# Interface Note: A Nanobody Against an OmpA-like Domain from Comamonadaceae

## The covered surface and the starting contacts

The binder, a nanobody, covers a mixed patch on the target, an OmpA-like domain-containing protein from Comamonadaceae. The patch joins the exposed face of a helix to neighboring strands and loops. It offers acidic side chains on the strands, a basic residue on the helix, and nonpolar ground between them. Domains of this family typically bind peptidoglycan. The structures and the binding effects described here were computed, not measured, and may be mistaken.

Target sequence, possibly one domain of the full protein: MIYFDYNSSEIKPEGVELIDAHARFLIANKTRQVSLEGHTDERGGREFNLALGQKRAEAVRTRMRLQGVTDIQMEAVSFGKEKPAAAGNDDAAHAQNRRAEINYAR

Starting nanobody sequence: QVQLQESGGGLVQPGGSLRLSCAASGSDIKDLRRGWYRQPPGKQREWVATITTNGRTAYADSVKGRFAISRDNAKNTVYLQMNDLKPEDTAVYYCNALYGSSESWGQGTQVTVSS

Computed backbone of the complex, before any changes:
């Protein structure tokens, strides 16, 4: 999981290392496909959170592209606030929900 | 512009099954994330299931193991197979299509689970 600060789509240093590991795998395995899935915490409206989730997913896609992964292997999608990883509305749950997931389609 | 049409709703007893269909028409419909949502009586619309363009599926916890989303690209149609239906599944079911953050919605189909 790649985690973000509140209202941010900036990739943190620890997230960069994880993305690059997946990028190396995808480059070596041209038939594999990933869904890059952006998520937010519950604060804000649906449309804002869909857009923020999309920016998070696209930030991951951009990093993978820089590493040499082609767009044919990647799909960047947003779930907005609809699929929380953690229940509740405290700071710990919010931090777990502000994320992008790297999910293989197979 | 994408148009979506749901079908397959109806009245069913607890434990029963229904299959919902969502036909898409218009231009550029092959590269859309598709999803199912529902609005129970007196409640807000809630997400149920998603299928991405590359076939990744995801489900709300309340329906995992009972509902299955699938896609037939030749027919531009997405399905929601609903098994082991419960009274709390009673809702108007909507499909949507998402490109980036832009959404299109269907008109909805009523599913009622009652003895």
């Amino acid at each position: 999981m790649i985690y973000f600060d509140y209202n941010s789509s900036e990739i943190k240093p620890e997230g960069v290392e994880l993305i690059d590991a997946h990028a190396r795998f995808l480059i070596a395995n041209k038939t594999r496909q990933v869904s890059l899935e952006g998520h937010t915490d519950e604060r804000g409206g649906r449309e804002f959170n869909l857009a923020l989730g999309q920016k998070r997913a696209e930030a991951v896609r951009t990093r993978m592209r820089l590493q040499g992964v082609t767009d044919i292997q990647m799909e960047a999608v947003s779930f907005g606030k609809e699929k929380p990883a953690a229940a509740g509305n405290d700071d710990a749950a919010h931090a777990q929900n502000r994320r992008a997931e790297i999910n293989y389609a197979r | 512009q994408v148009q979506l049409q749901e079908s397959g709703g109806g009245l069913v007893q607890p434990g029963g099954s229904l299959r919902l269909s969502c036909a898409a028409s218009g231009s550029d419909i092959k590269d859309l994330r598709r999803g199912w949502y529902r609005q129970p009586p007196g409640k807000q619309r809630e997400w149920v299931a998603t299928i991405t363009t590359n076939g990744r599926t995801a489900y709300a916890d309340s329906v995992k193991g009972r509902f299955a989303i699938s896609r037939d690209n030749a027919k531009n149609t997405v399905y929601l197979q609903m098994n082991d239906l419960k009274p709390e599944d009673t809702a108007v079911y909507y499909c949507n299509a998402l490109y980036g953050s832009s959404e299109s919605w269907g008109q909805g189909t009523q599913v009622t689970v009652s003895s």

Residues are numbered sequentially along each chain, not by an antibody scheme.

In the starting model, CDR2 of the binder lay along the target's strands. Its Thr52, Thr53 and Asn54 met the target's Glu75, while its Arg56 formed a salt bridge with the target's Glu37. Binder residues Thr50, Trp47 and Ala58 packed around the target's Phe79. At the helix, binder residues Leu98, Ser101 and Glu103, all in CDR3, lay near the target's Leu50, and Glu103 also paired with the target's Arg46. Binder Arg33, in CDR1, hydrogen-bonded to the backbone of the target's Ser78. This design was the first reference.

## CDR2 along the acidic strands

The first variant carried T52K, T53H and E103W. It was predicted to be strongly harmful, so the reference was kept. Thr52 had hydrogen-bonded to the target's Glu75 and packed against Val77, Thr53 had bonded to Glu75 through backbone and side chain, and Glu103 had held Arg46. With the replacements, the model gave no dependable placement of the binder, leaving the new contacts unknown. One possible contributor is that Trp103 carries no negative charge to pair with Arg46, but the three replacements cannot be separated.

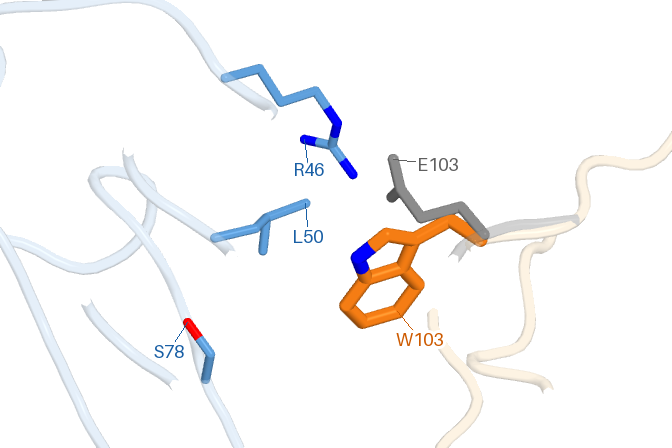
Close-up of E103W laid onto the earlier design's pose, with the old side chain gray, the new one orange, and target residues Arg46, Leu50 and Ser78 blue. Each close-up shows one of several predicted models, with close polar atoms joined by dashes; the discussion ignores those that don't recur across predictions.

The next variant combined T52R with R56N. This pair was computed to be strongly unfavorable, and the reference did not change. Arg56 had formed a salt bridge with the target's Glu37 and packed on Ser35 and Asn103, while Thr52 had met Glu75 and Val77. No trustworthy arrangement emerged for the new side chains. The loss of positive charge opposite Glu37 probably mattered, since Asn56 is neutral, although T52R may have contributed.

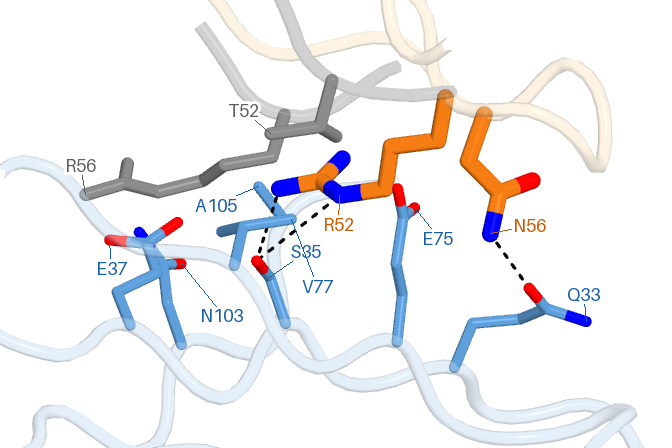
Close-up of T52R and R56N, with target residues including Glu37, Glu75, Val77 and Asn103.

R33L, T53H and R56T came together in the following variant. They were predicted to be strongly harmful, and none was carried forward. The reference had used the side chain of Arg33 to reach the backbone of the target's Ser78, Thr53 to bond with Glu75, and Arg56 to pair with Glu37. The modelled interface became too uncertain to read. Both Leu33 and Thr56 lack the charge of the arginines they replaced, which may explain part of the loss.

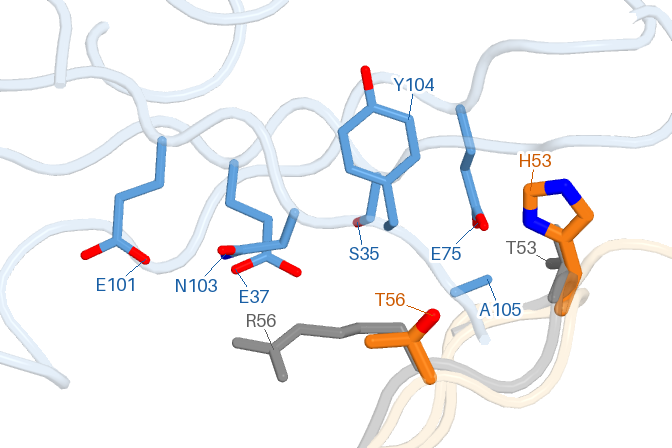
Close-up of R56T and T53H laid onto the earlier design's pose, with target residues including Glu37, Glu75 and Asn103.

## CDR1 and the helix-facing side of CDR3

D31I in CDR1 was paired with S101T in CDR3. The pair was predicted to be helpful, and both replacements entered the reference. Residue 31 had no steady contact with the target before or after. Ser101 had packed on the target's Leu50 and Ala51, whereas Thr101 kept only Ala51. Elsewhere, binder Arg33 began to pack on the target's Val77. These modest shifts do not clearly explain the gain, nor do they show which replacement was responsible.

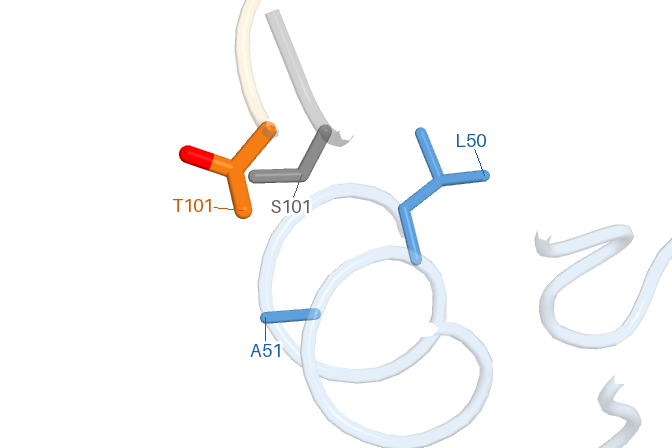
Close-up of S101T, with target residues Leu50 and Ala51.

The updated reference was then altered by L32F, T52I and L98V. The combination was computed to be strongly unfavorable and was not adopted. Leu32 had made only light contact with the target's Gln54, Ala76 and Val77. Thr52 had hydrogen-bonded to Glu75, and Leu98 had packed on Leu50. The model did not settle on a reliable position for the replacements. The larger Phe32 may have been difficult to accommodate, but the variant does not isolate that effect.

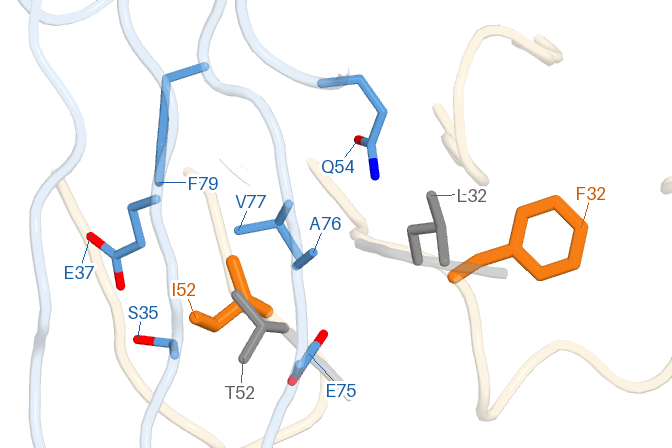
Close-up of T52I and L32F, with target residues including Gln54, Glu75, Val77 and Phe79.

## The CDR2 turn at Glu75 and Glu37

T52V, T53G and N54S changed three adjacent residues in CDR2. Together they were predicted to be helpful, and all three joined the reference. Thr52 had hydrogen-bonded to the target's Glu75; Val52 instead packed on Glu75, Val77 and Phe79. Gly53 kept the backbone hydrogen bond to Glu75 that Thr53 had made. Ser54 also kept its backbone bond to Glu75 and added one from its side chain, replacing the packing of Asn54. Binder Arg56 no longer packed on Ser35. A nonpolar Val52 plausibly suits Val77 and Phe79, though credit for the gain remains shared.

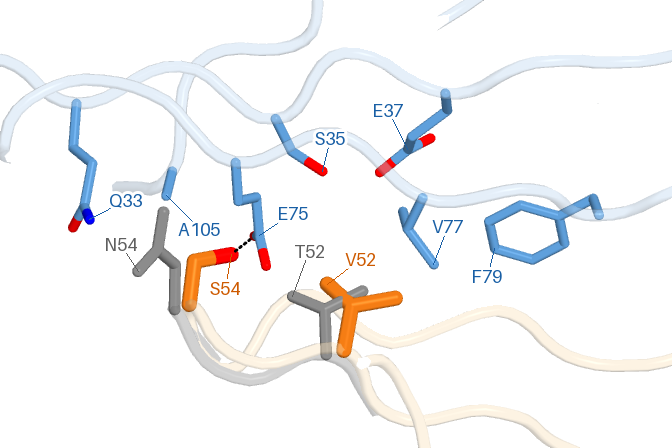
Close-up of N54S and T52V, with target residues including Glu75, Val77 and Phe79.

Against this new reference, a variant introduced G53N and R56G. It was computed to be strongly unfavorable, and the reference stood. Gly53 had offered its backbone to the target's Glu75, while Arg56 had paired with Glu37 and packed on Asn103 and Ala105. No dependable contacts could be assigned afterward. Gly56 has no side chain with which to replace the charge or bulk of arginine, a likely source of some of the predicted harm.

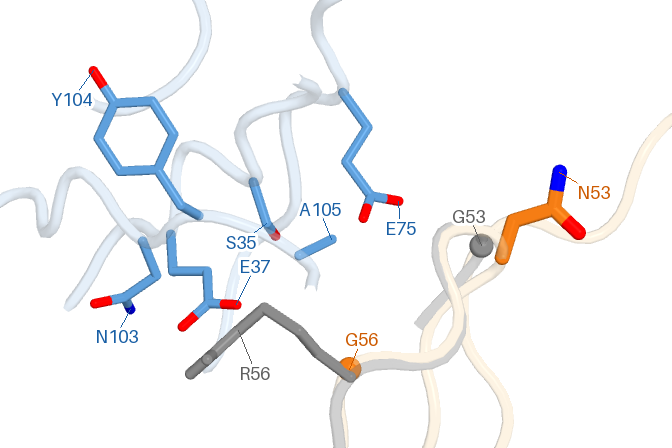
Close-up of R56G and G53N laid onto the earlier design's pose, with target residues including Glu37, Glu75 and Asn103.

Another variant joined L32S in CDR1 to R56D in CDR2. The effect was predicted to be strongly harmful, and both changes were left out. Leu32 had lightly touched the target's Gln54, Ala76 and Val77; Arg56 had formed the salt bridge with Glu37. The new placement was too uncertain to interpret. Asp56 would bring negative charge toward the already negative Glu37, so repulsion is a reasonable inference, with L32S a possible second cause.

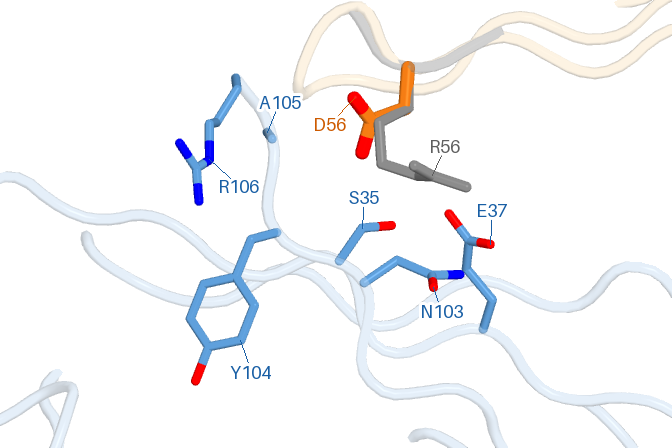
Close-up of R56D laid onto the earlier design's pose, with target residues including Glu37, Asn103 and Ala105.

## The Phe79 edge and the Arg46 end

A58P and N96A were introduced together. They were predicted to be harmless, making no appreciable difference, and the reference was retained without them. Pro58 preserved the packing of Ala58 on the target's Phe79 and Lys83. Asn96 had only grazed Arg46, and Ala96 had no steady contact. Binder Arg45 did come close to the target's Arg46, placing like charges near each other. The preserved packing at residue 58 fits the small overall effect.

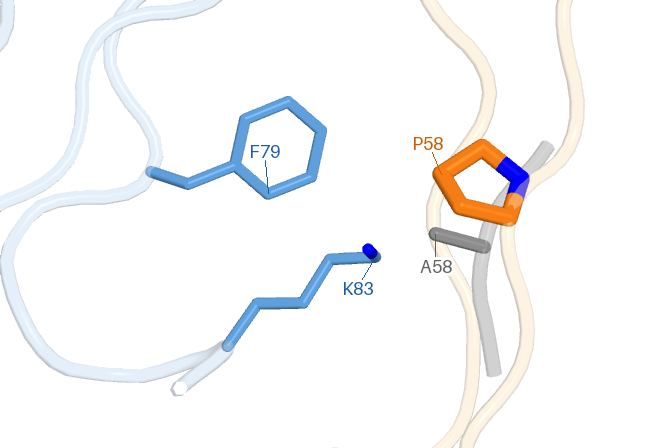
Close-up of A58P, with target residues Phe79 and Lys83.

R56W and E103L altered both ends of the interface. The pair was computed to be strongly unfavorable, so neither was accepted. Arg56 had paired with the target's Glu37 and packed on Asn103 and Ala105; Glu103 had paired with Arg46 and packed on Leu50. The model offered no reliable new arrangement. Trp56 and Leu103 are both uncharged, so losing two salt bridges is a likely explanation, but the share of each is unknown.

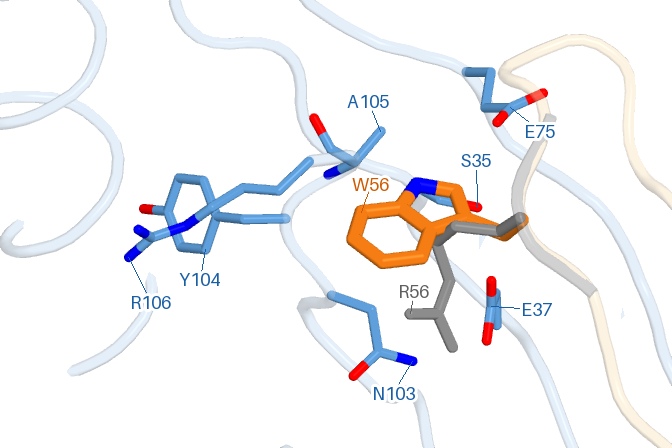
Close-up of R56W laid onto the earlier design's pose, with target residues including Glu37, Asn103 and Ala105.

The next variant held A58L and E103P. It was predicted to be strongly harmful, and the reference remained in place. Ala58 had packed on the target's Phe79 and Lys83, while Glu103 had held Arg46 and rested on Leu50. Afterward, the binder's position could not be modelled with confidence. Pro103 cannot supply the negative charge that faced Arg46, which may account for some of the harm; the larger Leu58 could also have contributed.

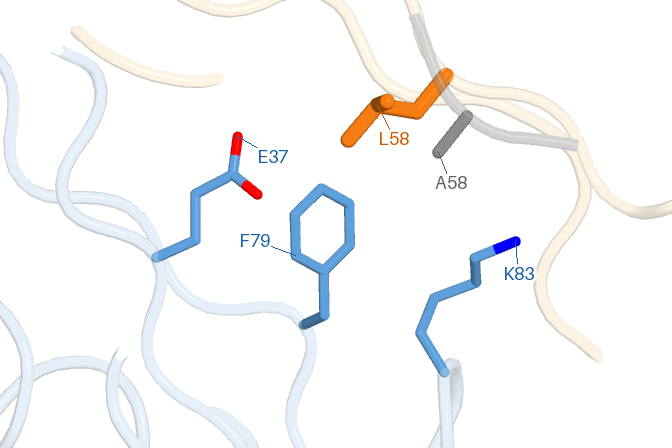
Close-up of A58L, with target residues Glu37, Phe79 and Lys83.

L32N, N96D and L98I were combined across CDR1 and CDR3. The variant was computed to be unfavorable, and the reference was unchanged. Asp96 formed a salt bridge with the target's Arg46, and Ile98 packed on Leu50, where Leu98 had made only slight contact with Leu50 and Ser78. Asn32, however, kept just a faint contact with Val77, losing those with Gln54 and Ala76. Polar Asn32 may suit this partly nonpolar spot less well than leucine, and the new salt bridge did not bring a net predicted gain.

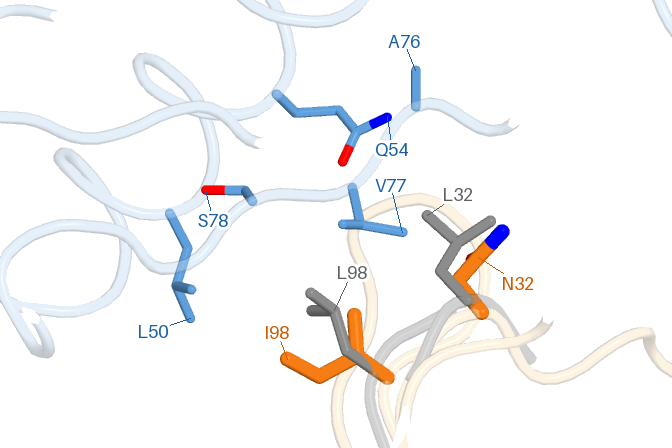
Close-up of L32N and L98I, with target residues including Leu50, Gln54, Ala76 and Val77.

## CDR2 between Glu75 and Asn103

G53Y and R56K were the next pair. They were predicted to be strongly harmful and were not carried forward. In the reference, Gly53 bonded through its backbone to the target's Glu75, and Arg56 joined Glu37 while packing on Asn103 and Ala105. The resulting pose was too unsure to supply replacement contacts. Lysine retains a positive charge, so charge loss cannot explain this result; the much greater size of Tyr53 may have been a problem.

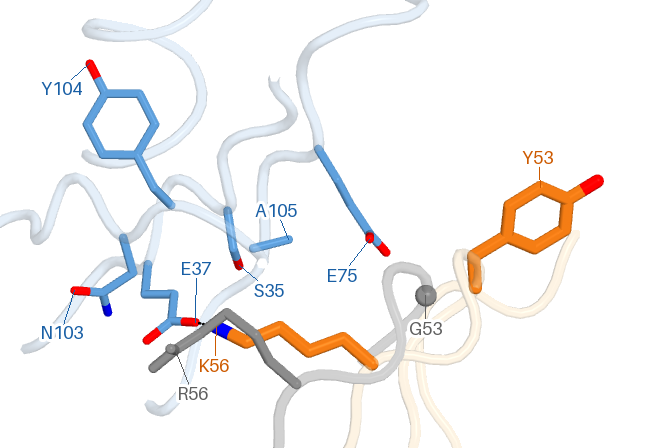
Close-up of R56K and G53Y, with target residues including Glu37, Glu75 and Asn103.

A further variant carried G53S, S54N and A58V. Its effect was computed to be neutral, neither favorable nor unfavorable, and the reference was kept. Ser53 hydrogen-bonded to the target's Glu75 through its side chain, replacing the backbone bond of Gly53. Asn54 packed on Glu75 but lost the hydrogen bonds of Ser54, while Val58 maintained packing on Phe79 and Lys83. Binder Lys30 gained a salt bridge with Glu75, and Arg56 packed on Glu37, but Val52 lost its packing on Glu75 and Phe79. These gains and losses may have offset one another.

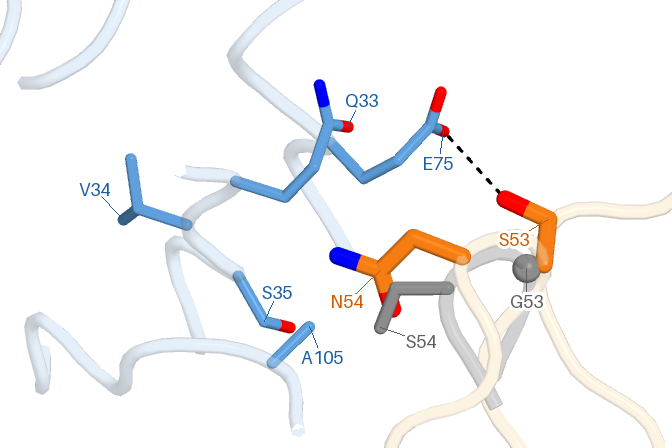
Close-up of S54N and G53S, with target residues including Val34, Glu75 and Ala105.

S54N then appeared with R56S. This combination was predicted to be strongly harmful, and the reference again held. Ser54 had bonded to the target's Glu75 through backbone and side chain, while Arg56 had paired with Glu37. No firm contacts could be read from the new model. Because S54N had also been present in the preceding neutral variant, the uncharged Ser56 is the likelier source of harm, though the two were not separated here.

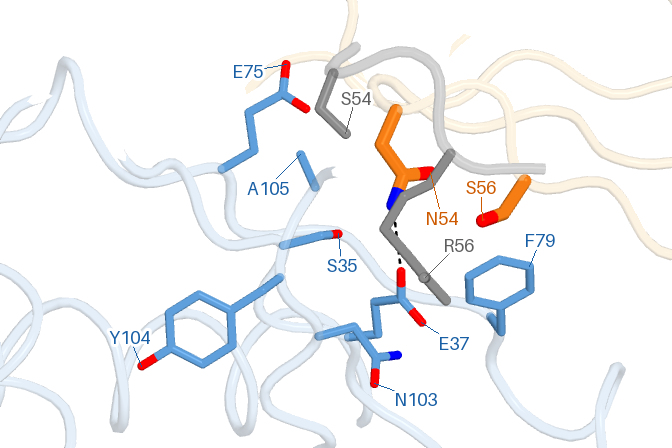
Close-up of S54N and R56S, with target residues including Glu37, Glu75 and Asn103.

## Val77 and the neighboring loops

L32F, V52I and G53S were brought together. The variant was computed to be unfavorable and did not replace the reference. Phe32 packed on the target's Val77, and Ile52 kept Val77 and Phe79 but not Glu75. Ser53 exchanged a backbone hydrogen bond with Glu75 for one from its side chain. Ser54 lost its side-chain bond to Glu75, and binder Arg33 no longer packed on Val77. With contacts both won and lost, the model does not identify a single cause.

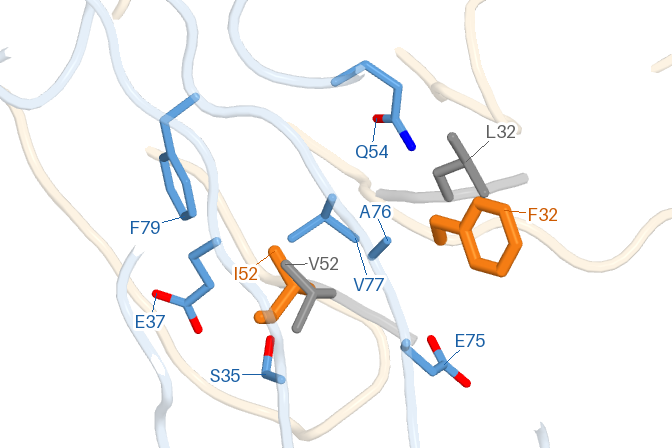
Close-up of V52I and L32F, with target residues including Gln54, Glu75, Val77 and Phe79.

L32S and R56L formed another pair. Their combined effect was predicted to be harmful, and the reference was preserved. Leu56 still packed on the target's Asn103 and Ala105 but lacked the salt bridge that Arg56 had made with Glu37. Ser32 retained only a faint contact with Val77, and Val52 no longer packed on Phe79. The missing charge at residue 56 offers a plausible reason, since the nearby packing survived, but L32S may also have played a part.

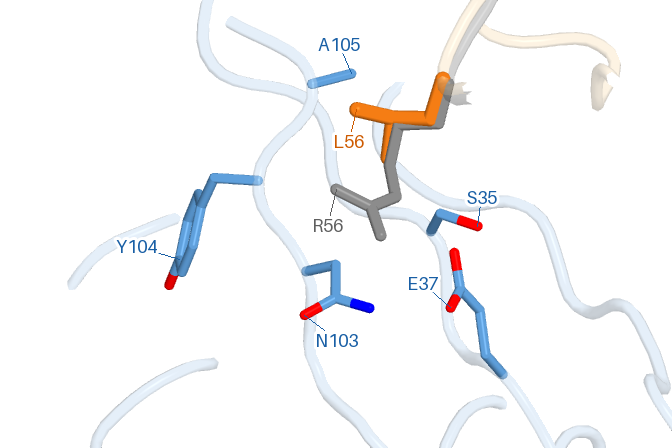
Close-up of R56L, with target residues including Glu37, Asn103 and Ala105.

K30G in CDR1 was joined by L98I in CDR3. Together they were computed to be favorable, and both entered the reference. Residue 30 had no steady target contact before or after. Ile98 made light contact with the target's Arg46 and Leu50, where Leu98 had lightly met Leu50 and Ser78. Binder Arg33 lost its packing on Val77 and Val52 lost its packing on Phe79, but Arg33 also moved out of its close approach to Arg46. Relief of that like-charge repulsion may have helped; neither replacement can claim the gain alone.

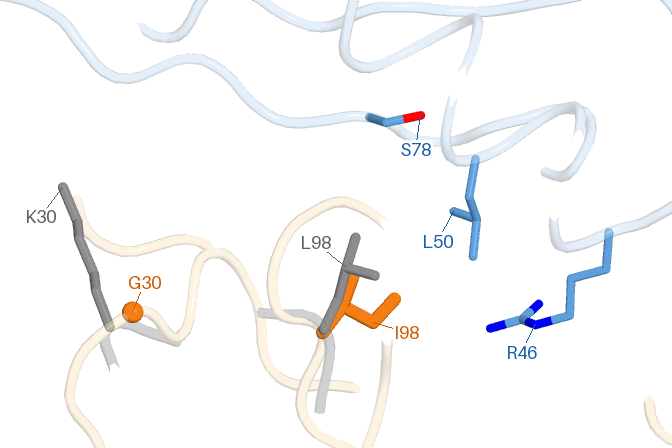
Close-up of L98I and K30G, with target residues Arg46, Leu50 and Ser78.

## The resulting interface

That variant was the best overall, and its predicted improvement over the starting design was large. It carried K30G, D31I, T52V, T53G, N54S, L98I and S101T. The model placed its interface with confidence.

Final nanobody sequence: QVQLQESGGGLVQPGGSLRLSCAASGSDIGILRRGWYRQPPGKQREWVATIVGSGRTAYADSVKGRFAISRDNAKNTVYLQMNDLKPEDTAVYYCNAIYGTSESWGQGTQVTVSS

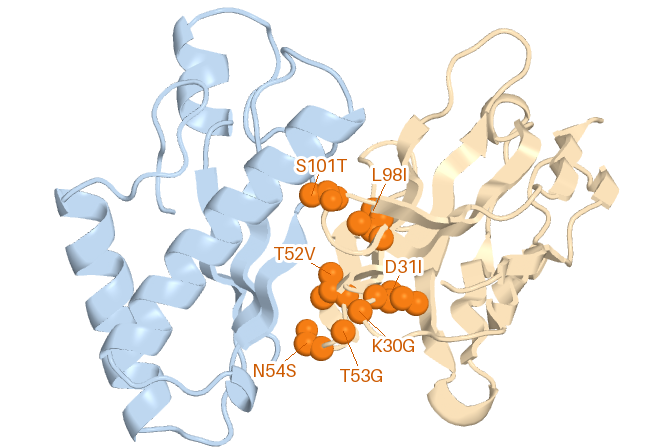
The whole final complex, with the target pale blue, the binder pale orange, and the side chains that differ from the start shown as orange spheres.

## What this target wants from a binder

The predictions favored keeping opposite charges at two anchor points. Arginine at binder residue 56 faced the target's Glu37, and every variant that replaced it was predicted to be harmful, including the one with lysine. Glutamate at binder residue 103 faced the target's Arg46, and its replacement by tryptophan, leucine or proline appeared only in strongly harmful variants. These changes always came with others, so their separate effects remain uncertain. Extra charge was not automatically useful: N96D gained a salt bridge within an unfavorable combination.

Near the target's Glu75, the favored CDR2 pattern was a small nonpolar valine at residue 52, glycine at 53 and serine at 54. Lysine, arginine and isoleucine at 52 occurred only in harmful combinations. At 53, histidine, asparagine and tyrosine did likewise, which cautions against bulk there, while serine was tolerated in one combination. Asparagine at 54 was also tolerated once. At residue 58, beside the target's Phe79 and Lys83, alanine, proline and valine were compatible with good predictions; the larger leucine appeared only in a strongly harmful pair.

Leucine at residue 32 is best left alone on present evidence, since phenylalanine, serine and asparagine all came in harmful variants. Arg33, which reached the backbone of the target's Ser78 and finally paired with Glu82, also merits keeping, though only one replacement was examined. At residue 98, isoleucine occurred in both a harmful and a helpful variant, so its value depends on context or on its companions. Threonine at 101, isoleucine at 31 and glycine at 30 belonged to helpful combinations, but their individual roles are unresolved. Tyr37, Trp47 and Thr50 contributed contacts throughout and were never varied, so the predictions support retaining them without showing what else might serve.